# An antibody Fv against a Mycolicibacterium DUF3168 domain-containing protein

Target sequence: MTVVAPDVEELAKGCTADALAGQGLSWPVKDRTPDPRPARFVKLIVTGGRKGNLRIAQYLVTARVHTPLGEAAECGRVAREIAGALEWASETDSPVARTNVESCARLDDPDLKETAVYQVVVSWLIAIPV

Starting Fv, numbered sequentially along each chain: VH: QVQLVQSGAEVKKPGSSVKVSCKASGYTFTDYNIHWVRQAPGQGLEWMGWINTEEGETQYNEKFKGRVTITADKSTSTAYMELSSLRSEDTAVYYCARIDGGDLYWGQGTTVTVSS VL: DIQMTQSPSSLSASVGDRVTITCKASQNINNKLAWYQQKPGKAPKSLISSANTLQSGVPSRFSGSGSGTDFTLTISSLQPEDFATYFCQQSGSRRWTFGQGTKVEIK

The predicted pose of the binder on its target:
């Protein structure tokens, strides 16, 4: 019997897109910065998969919320909504067994002088079906 | 000021189609999704579907059996809902709506009457 | 889809009465629940978002409570202008669903 691990990246993208839609937002959720770069978007990166027994793996879900600099308050608000949604994933019917919000904070990047960025980091413990 | 202005009332025969427009102003159209909701006389609100105005993704209520098509035109900041194969039970007021965090902005409604 | 069940379907009350309307979700929606007021011939008006957040310009006699699956809208002292139909709506998924509505009639 072949066991296929969950597509954690797709699960995290869906969760993040659902959070944005719950706020009514059409902002793209991408795993790389789009070209041309949108004024408002979320860059989502899933790393880890380390440290498992037979049935669990730990991942880090990183969401970087981008807006124009003049909208930093909105950027932070949306970041907090995304953090809450990623944390809530363990309360849903999903393979996410446990979550922890590791950070939700402004990320100053001197190379992005016209952009407000907030970074959300949530750890996910994923149950791997046997 | 956020506004959603819909096209005018329509009277249609069974079996035909209707296309209702929803023109947005007072905000960046491609930053917010548009939903379509209807309300038959004396009835509750019924969600029809939504569109991501930036990327064009849609979802529909299966009750309509593929009769509904939602589109958006970025250049005119206008969303459209087309309902085909009209039946008398499709007589309703049709609304477009946008949510912004916790608040819902509604169009004024478009009355569609389906009668022979 | 997430089904929303309101109760009662209608009620009659006097000015000054405390009115309570409930809404039950078919699955856990956290706090992603909104309440709307609709008067005949008008589009719905937002009252409460996120289960308990009062919207700007809405009188403080309106309040919301609950989380998970069970939610309540309360009007602490009913006024003549509160004659309307009230709906709950979930936004816990991209696919909105609405309660059937509760018609509040003034005696």
């Amino acid at each position: 019997m072949t066991v296929v691990a969950p597509d954690v990246e797709e699960l995290a993208k869906g969760c993040t897109a659902d959070a944005l839609a719950g706020q009514g937002l059409s902002w793209p959720v991408k795993d790389r910065t789009p070209d041309p770069r949108p004024a408002r978007f979320v860059k989502l990166i899933v790393t880890g998969g380390r440290k498992g027994n037979l049935r669990i793996a730990q991942y880090l879900v990183t969401a970087r919320v981008h807006t124009p600099l003049g909208e930093a308050a909105e950027c932070g608000r949306v970041a907090r909504e995304i953090a809450g949604a990623l944390e809530w994933a363990s309360e849903t019917d999903s393979p996410v067994a446990r979550t922890n919000v590791e950070s939700c904070a402004r990320l100053d990047d001197p190379d992005l002088k016209e952009t407000a960025v907030y970074q959300v980091v949530v750890s996910w413990l994923i149950a791997i079906p046997v | 000021q956020v506004q959603l202005v819909q096209s005018g009332a329509e009277v249609k025969k069974p079996g035909s189609s209707v296309k209702v427009s929803c023109k947005a102003s007072g905000y960046t159209f491609t930053d917010y999704n548009i939903h379509w909701v209807r309300q038959a006389p004396g009835q509750g609100l019924e969600w029809m579907g939504w569109i991501n105005t930036e990327e064009g993704e849609t979802q529909y209520n299966e009750k309509f059996k593929g009769r509904v098509t939602i589109t958006a035109d970025k250049s005119t900041s206008t969303a459209y809902m087309e309902l085909s194969s009209l039946r008398s039970e499709d007589t309703a007021v049709y609304y477009c709506a946008r949510i912004d965090g916790g608040d819902l902005y509604w169009g004024q409604g478009t009355t569609v009457t389906v009668s022979s | 889809d997430i089904q929303m069940t309101q109760s009662p379907s209608s009620l009659s009350a006097s000015v000054g009465d405390r009115v309570t309307i409930t809404c039950k979700a078919s699955q856990n929606i956290n706090n992603k629940l909104a309440w709307y007021q609709q008067k005949p011939g008008k589009a719905p008006k937002s009252l409460i978002s996120s289960a308990n957040t009062l919207q700007s310009g809405v009188p403080s006699r309106f309040s919301g409570s609950g989380s998970g699956t069970d939610f309540t809208l309360t009007i602490s002292s009913l006024q003549p202008e509160d004659f309307a139909t009230y709906f709950c709506q979930q936004s816990g998924s991209r696919r909105w669903t609405f309660g059937q509505g509760t018609k509040v009639e003034i005696k």

All structures here are generated by models, and their binding effects are predicted rather than measured.

## The VH loops and CDR-L3

Is predicted binding enhanced by VH Y32W/N52F with VL R94F? In the starting design, VH Y32 rests on target L25, VH N52 hydrogen-bonds to the target S26 backbone, and VL R94 forms a salt bridge with target D18.

Prediction: No, greatly diminished. The mutant has no reliable modelled pose. Added bulk and the loss of polar groups may both hurt, but the substitutions cannot be judged separately. The starting design remains the current lead.

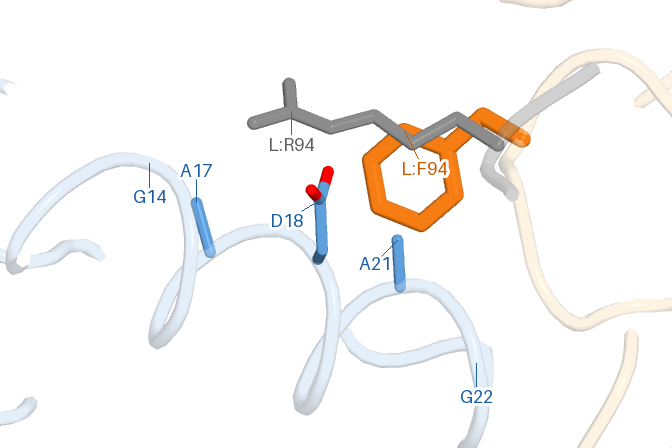
VL R94F overlaid on the starting pose near target D18 and A21, with the old side chain gray, the new one orange and target residues blue. Throughout, dashed lines are the polar contacts of just the one model drawn; a bond that most other predictions lack is treated as absent in the text.

Is VH E54Y predicted to make the better binder? This CDR-H2 glutamate lies against target P28.

Prediction: Yes, predicted better. The tyrosine spreads across target S26, P28 and P38. Aromatic rings pack well against prolines, so it probably suits this patch better than a carboxylate does. The mutant becomes the current lead.

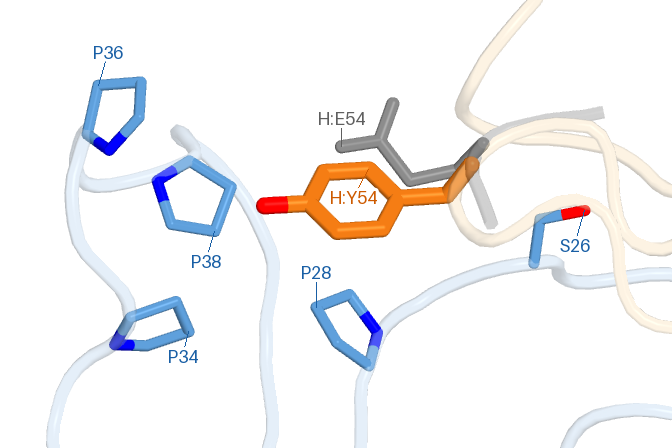
VH E54Y beside target S26, P28 and P38.

Would VH G101S tighten or loosen the modelled grip? This CDR-H3 glycine makes a backbone-to-backbone hydrogen bond with target Q23.

Prediction: Neither, likely. Serine keeps that bond and adds a hydrogen bond to target R77, while VH D31 loses its packing on target R40. The new bond may be worth little more than the bonds to water it replaces. Glycine stays.

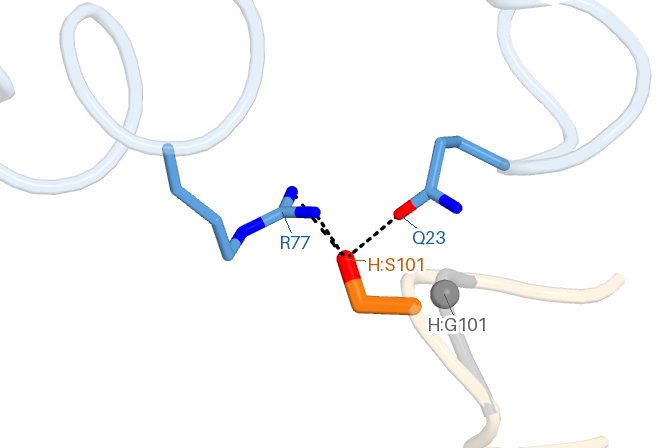
VH G101S with target Q23 and R77.

Is predicted binding gained or reduced with VH Y32T? The CDR-H1 tyrosine leans on target L25.

Prediction: Neither; it is about the same. Threonine gives up that packing and hydrogen-bonds through its backbone to target S26. The ring appears dispensable, but the substitution is not kept.

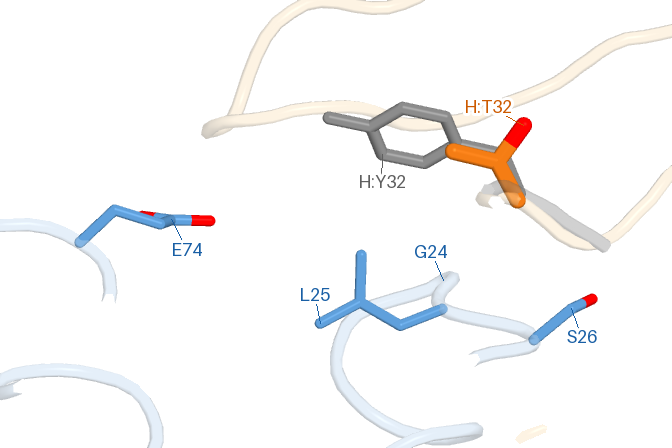
VH Y32T beside target G24, L25 and S26.

Does VH D31E/Y54G/G101R enhance predicted binding? VH D31 is salt-bridged to target R40, VH Y54 covers target S26, P28 and P38, and VH G101 bonds to the target Q23 backbone.

Prediction: No, it is sharply diminished. VH E31 keeps the salt bridge, but VH G54 only grazes target S26. VH R101 pairs with target E74 while sitting near the like charge of target R77. The lost ring and the repulsion are plausible costs, though any of the substitutions could contribute. None is kept.

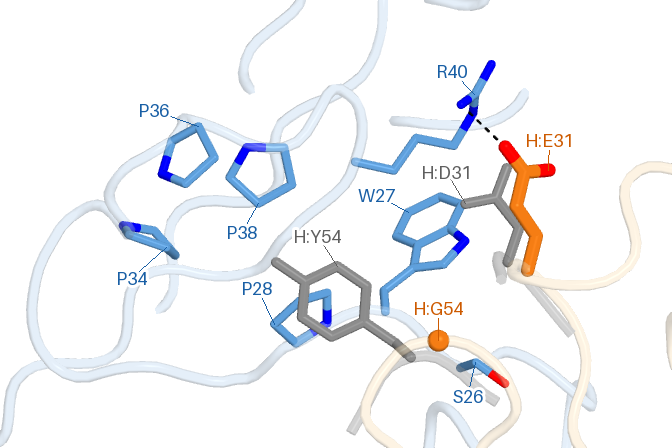
VH D31E/Y54G with target S26, P28, P38 and R40.

Is the VL W96F mutant predicted to bind better? This CDR-L3 tryptophan has no consistent contact with the target.

Prediction: Yes, predicted better. Phenylalanine brushes target A21 and G22, and VH W50 now packs against target A21. The smaller ring may let this end of the target helix settle more snugly between VH and VL. The mutant becomes the current lead.

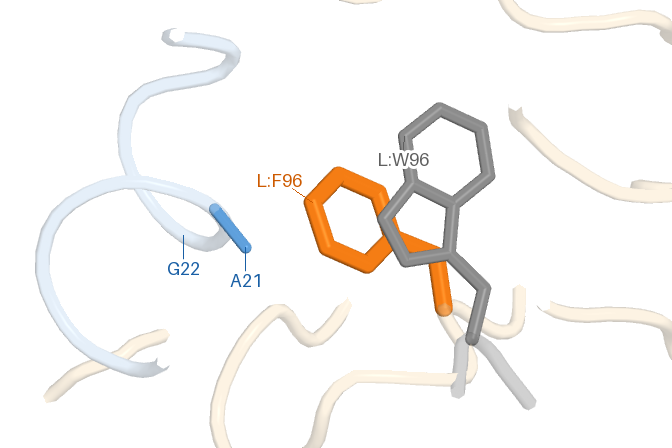
VL W96F beside target A21 and G22.

## CDR-H1 and the target loop around S26

Would VH Y32T/N33L/I99Q tighten or loosen the predicted grip? VH Y32 rests on target L25, VH N33 hydrogen-bonds with target G24 and S26, and VH I99 just reaches target Q23 and G24.

Prediction: Loosen it. VH L33 keeps its backbone bonds but cannot make the side-chain bond to target S26, and VH Q99 packs on target G24. Gone too are the packing of VH Y32 on target L25 and of VH W50 on target A21, and the salt bridge from VL K32 to target E81. VH Y32T was neutral in an earlier background, which casts some suspicion on the other substitutions or their combination. None is kept.

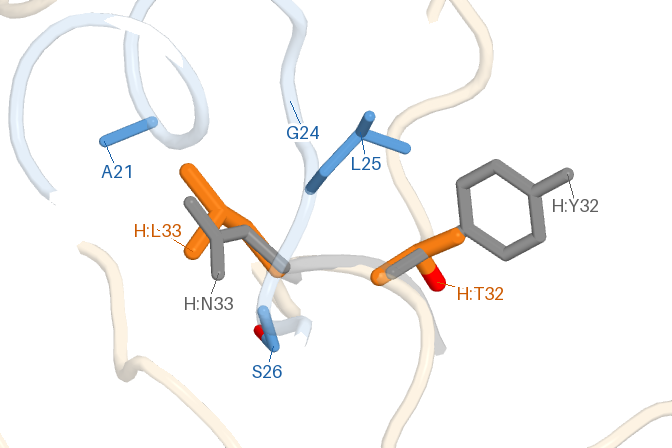
VH Y32T/N33L with target A21, G24, L25 and S26.

Is modelled binding gained or reduced with VH D31E alone? The aspartate's backbone bonds to target S26 and W27, and its side chain pairs with target R40.

Prediction: Reduced, by a large margin. Glutamate makes the same contacts, so they do not explain the drop; the longer side chain may fit with some strain. This substitution could also account for much of the loss with VH D31E/Y54G/G101R. The current lead stands.

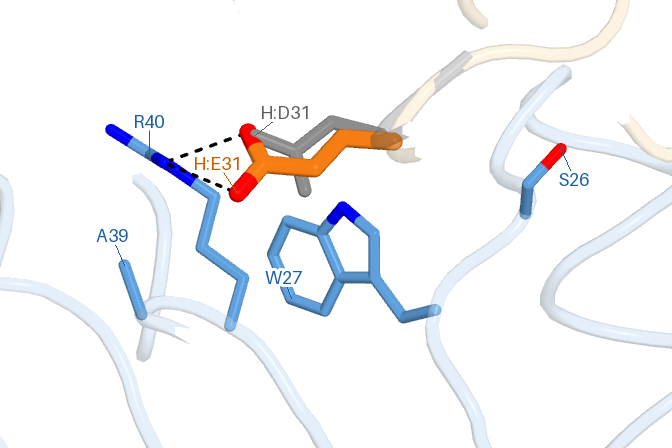
VH D31E with target S26, W27 and R40.

Is predicted binding enhanced by VH N33R? The asparagine packs on target G24, bonds to its backbone, and also hydrogen-bonds to target S26.

Prediction: No, diminished. Arginine lies along target A21, G24 and L25 and bonds to the backbone of the last. However, the side-chain bond to target S26 goes, and VH W50 loses its contact with target A21. A long, charged side chain probably fits poorly in this uncharged niche. It is not kept.

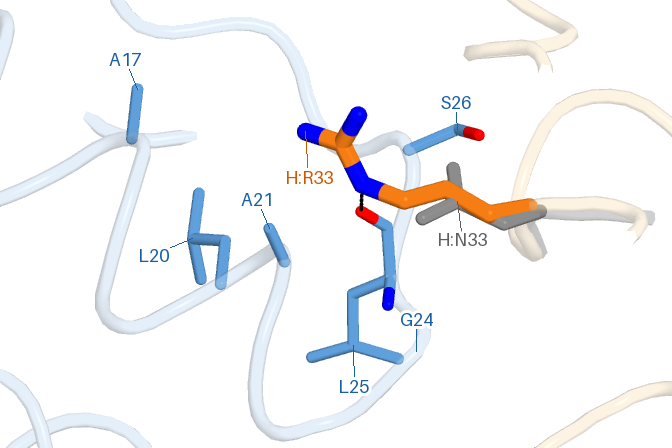
VH N33R beside target A21, G24, L25 and S26.

Is VH D31A/N33L with VL R95T predicted to be the better binder? VH D31 pairs with target R40, VH N33 hydrogen-bonds to target G24 and S26, and VL R95 has no lasting target contact.

Prediction: Yes, predicted better. VH A31 gives up the salt bridge but keeps backbone bonds to target S26 and W27. VH L33 nestles against target A21, G24, L25 and S26, while VL T95 stays off the target. VH T30 gains a backbone bond to target S26, and VH D100 now packs on target G24.

Close nonpolar packing may outweigh the lost polar contacts. Still, no substitution can take the credit alone, and VH N33L also appeared in a mutant predicted to bind worse. All three pass into the current lead.

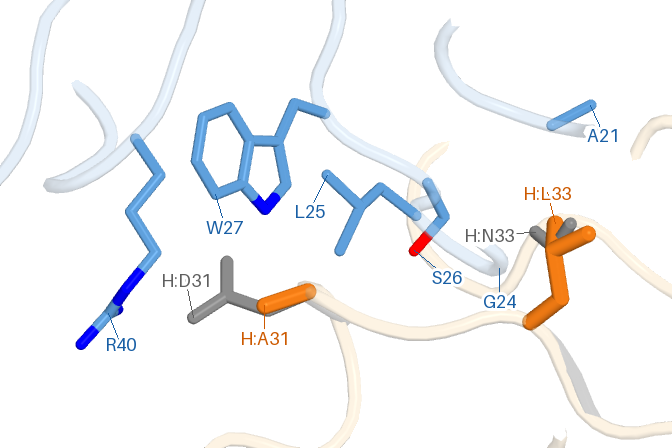
VH D31A/N33L with target A21, G24, L25, S26, W27 and R40.

## The VL loops and the target helices

Would VL K32N/S91L/R94N tighten or loosen the computed grip? VL K32 and R94 form salt bridges with target E81 and D18 respectively, and VL S91 sits against target G22.

Prediction: Loosen it. VL N32 loses steady contact, VL N94 offers target D18 only a hydrogen bond, and VL L91 scarcely meets target G22. VL N28 also leaves target W88. Removing positive charges opposite acidic residues is a likely cause, though the leucine may share the blame. The current lead is unchanged.

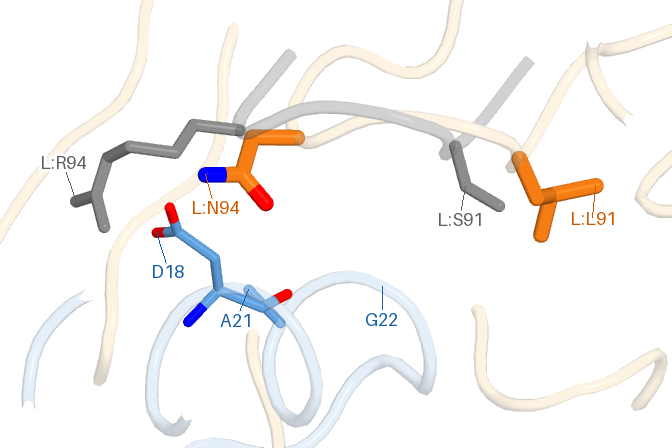
VL S91L/R94N with target D18, A21 and G22.

## CDR-H1 and its neighbours

Is predicted binding gained or reduced with VH T28E? The threonine makes only glancing contact with target R40.

Prediction: Neither; it is essentially unchanged. Glutamate is just as peripheral and forms no salt bridge, so the opposite charges probably stay too loosely associated to matter. Threonine stays.

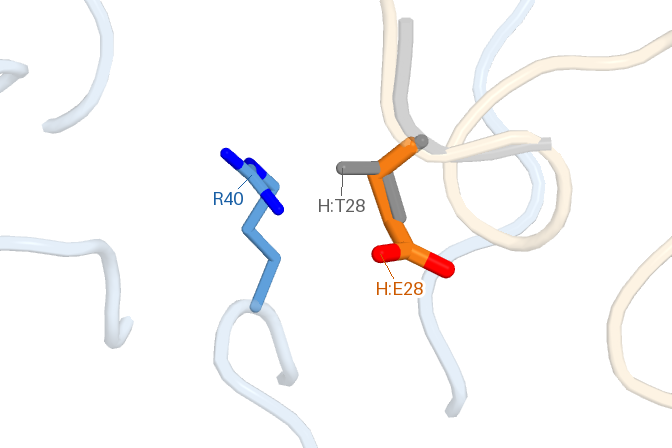
VH T28E near target R40.

Does VH Y32N enhance modelled binding? The tyrosine packs against target L25, and its backbone bonds to target S26.

Prediction: No, it is diminished. Asparagine keeps the backbone bond and swaps the packing for a hydrogen bond to the target G24 backbone. Meanwhile VH D100 leaves target G24 and lies near the like charge of target E74. Since threonine lost the same packing without penalty, this repulsion is the likelier cause. The substitution is dropped.

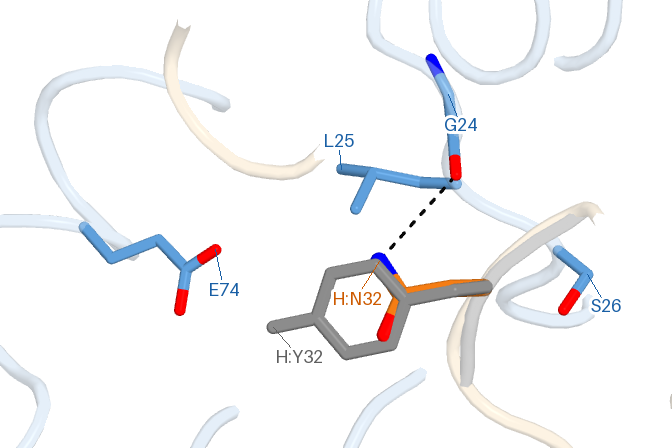
VH Y32N with target G24, L25, S26 and E74.

Is the VH T30N mutant predicted to bind better? The threonine hydrogen-bonds to target S26 through its backbone.

Prediction: No, predicted comparable. Asparagine makes the same bond, as expected for a contact that does not use the side chain. The current lead stands.

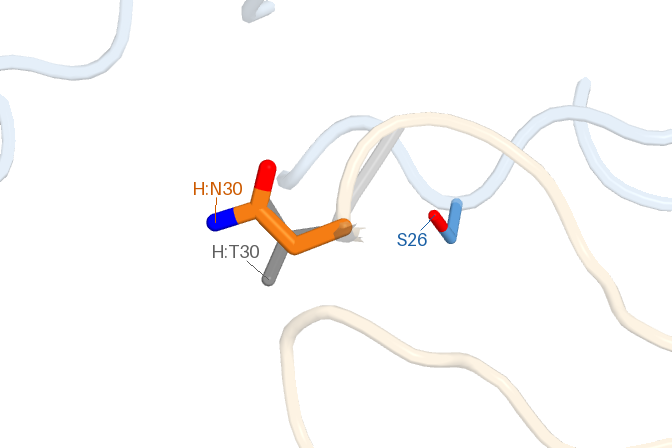
VH T30N beside target S26.

Would VH L33P/N52W/I99V tighten or loosen the predicted grip? VH L33 packs on target A21 and G24 through S26, with a backbone bond to target G24. VH N52 rests on target S26, and VH I99 skims target Q23 and G24.

Prediction: Loosen it greatly. No dependable pose emerges. Proline has no backbone NH and could disrupt the pairing with the target loop, while tryptophan may crowd target S26. These causes cannot be separated, and none of the substitutions is kept.

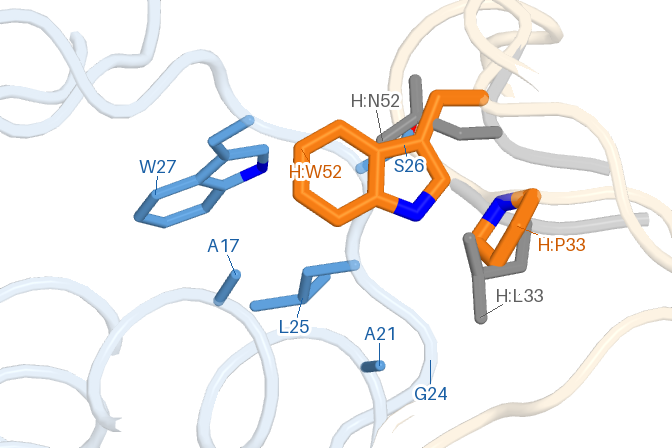
VH L33P/N52W with target A21, G24, L25 and S26.

Is computed binding gained or reduced with VH Y32H? Here too, the tyrosine rests on target L25 and bonds through its backbone to target S26.

Prediction: Neither; it is about the same. Histidine keeps the backbone bond, while the packing on target L25 and that of VH D100 on target G24 both lapse. Asparagine lost these as well, but histidine brings no clash of charges with target E74, which may explain the difference. Tyrosine stays.

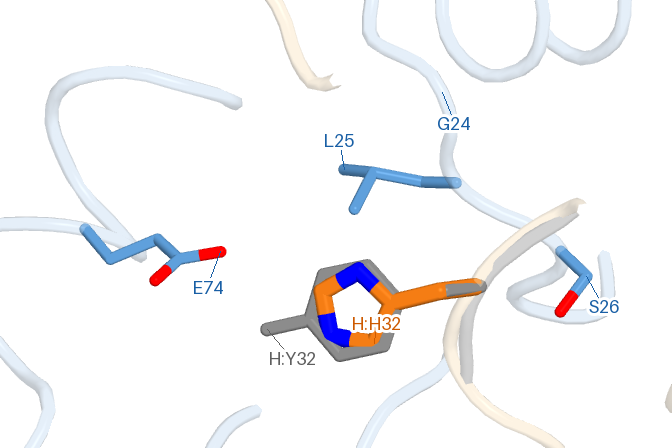
VH Y32H with target G24, L25, S26 and E74.

## What the target wants from a binder

The best design carries VH D31A/N33L/E54Y and VL R95T/W96F. It has a confidently modelled interface and is predicted to bind far better than the starting Fv.

Final sequence: VH: QVQLVQSGAEVKKPGSSVKVSCKASGYTFTAYLIHWVRQAPGQGLEWMGWINTYEGETQYNEKFKGRVTITADKSTSTAYMELSSLRSEDTAVYYCARIDGGDLYWGQGTTVTVSS VL: DIQMTQSPSSLSASVGDRVTITCKASQNINNKLAWYQQKPGKAPKSLISSANTLQSGVPSRFSGSGSGTDFTLTISSLQPEDFATYFCQQSGSRTFTFGQGTKVEIK

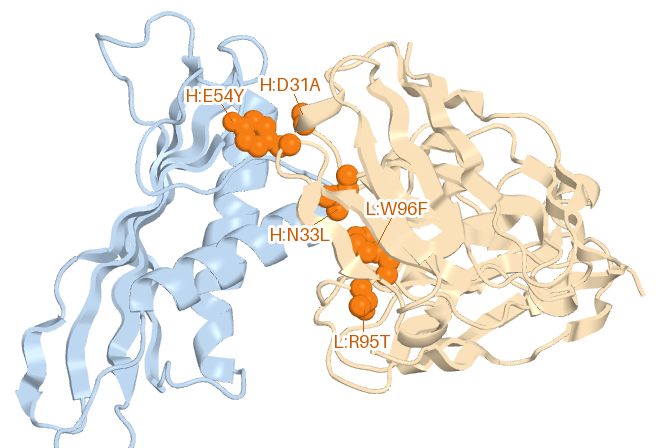
The final complex, with the target pale blue, the binder pale orange and the side chains that differ from the start as orange spheres.

The predictions favor a binder that holds target Q23 through W27 largely with backbone hydrogen bonds, here from VH positions 30 to 33 and VH G101. Side chains at VH 28, 30, 32 and 101 have some freedom, although asparagine at VH 32 is disfavored.

Around that core, the clearest predicted gains come from tyrosine at VH 54, over target P28 and P38, and phenylalanine at VL 96, beside target A21 and G22. Alanine at VH 31 and leucine at VH 33 are favored in combination with VL T95, so a salt bridge to target R40 appears unnecessary. VL K32 and R94 seem worth keeping opposite target E81 and D18, though neither is tested alone.

The predictions argue against glutamate at VH 31, arginine at VH 33 and, by inference, negative charge near target E74. Large aromatics at VH 52 and proline at VH 33 are also suspect, but that evidence comes only from combined substitutions.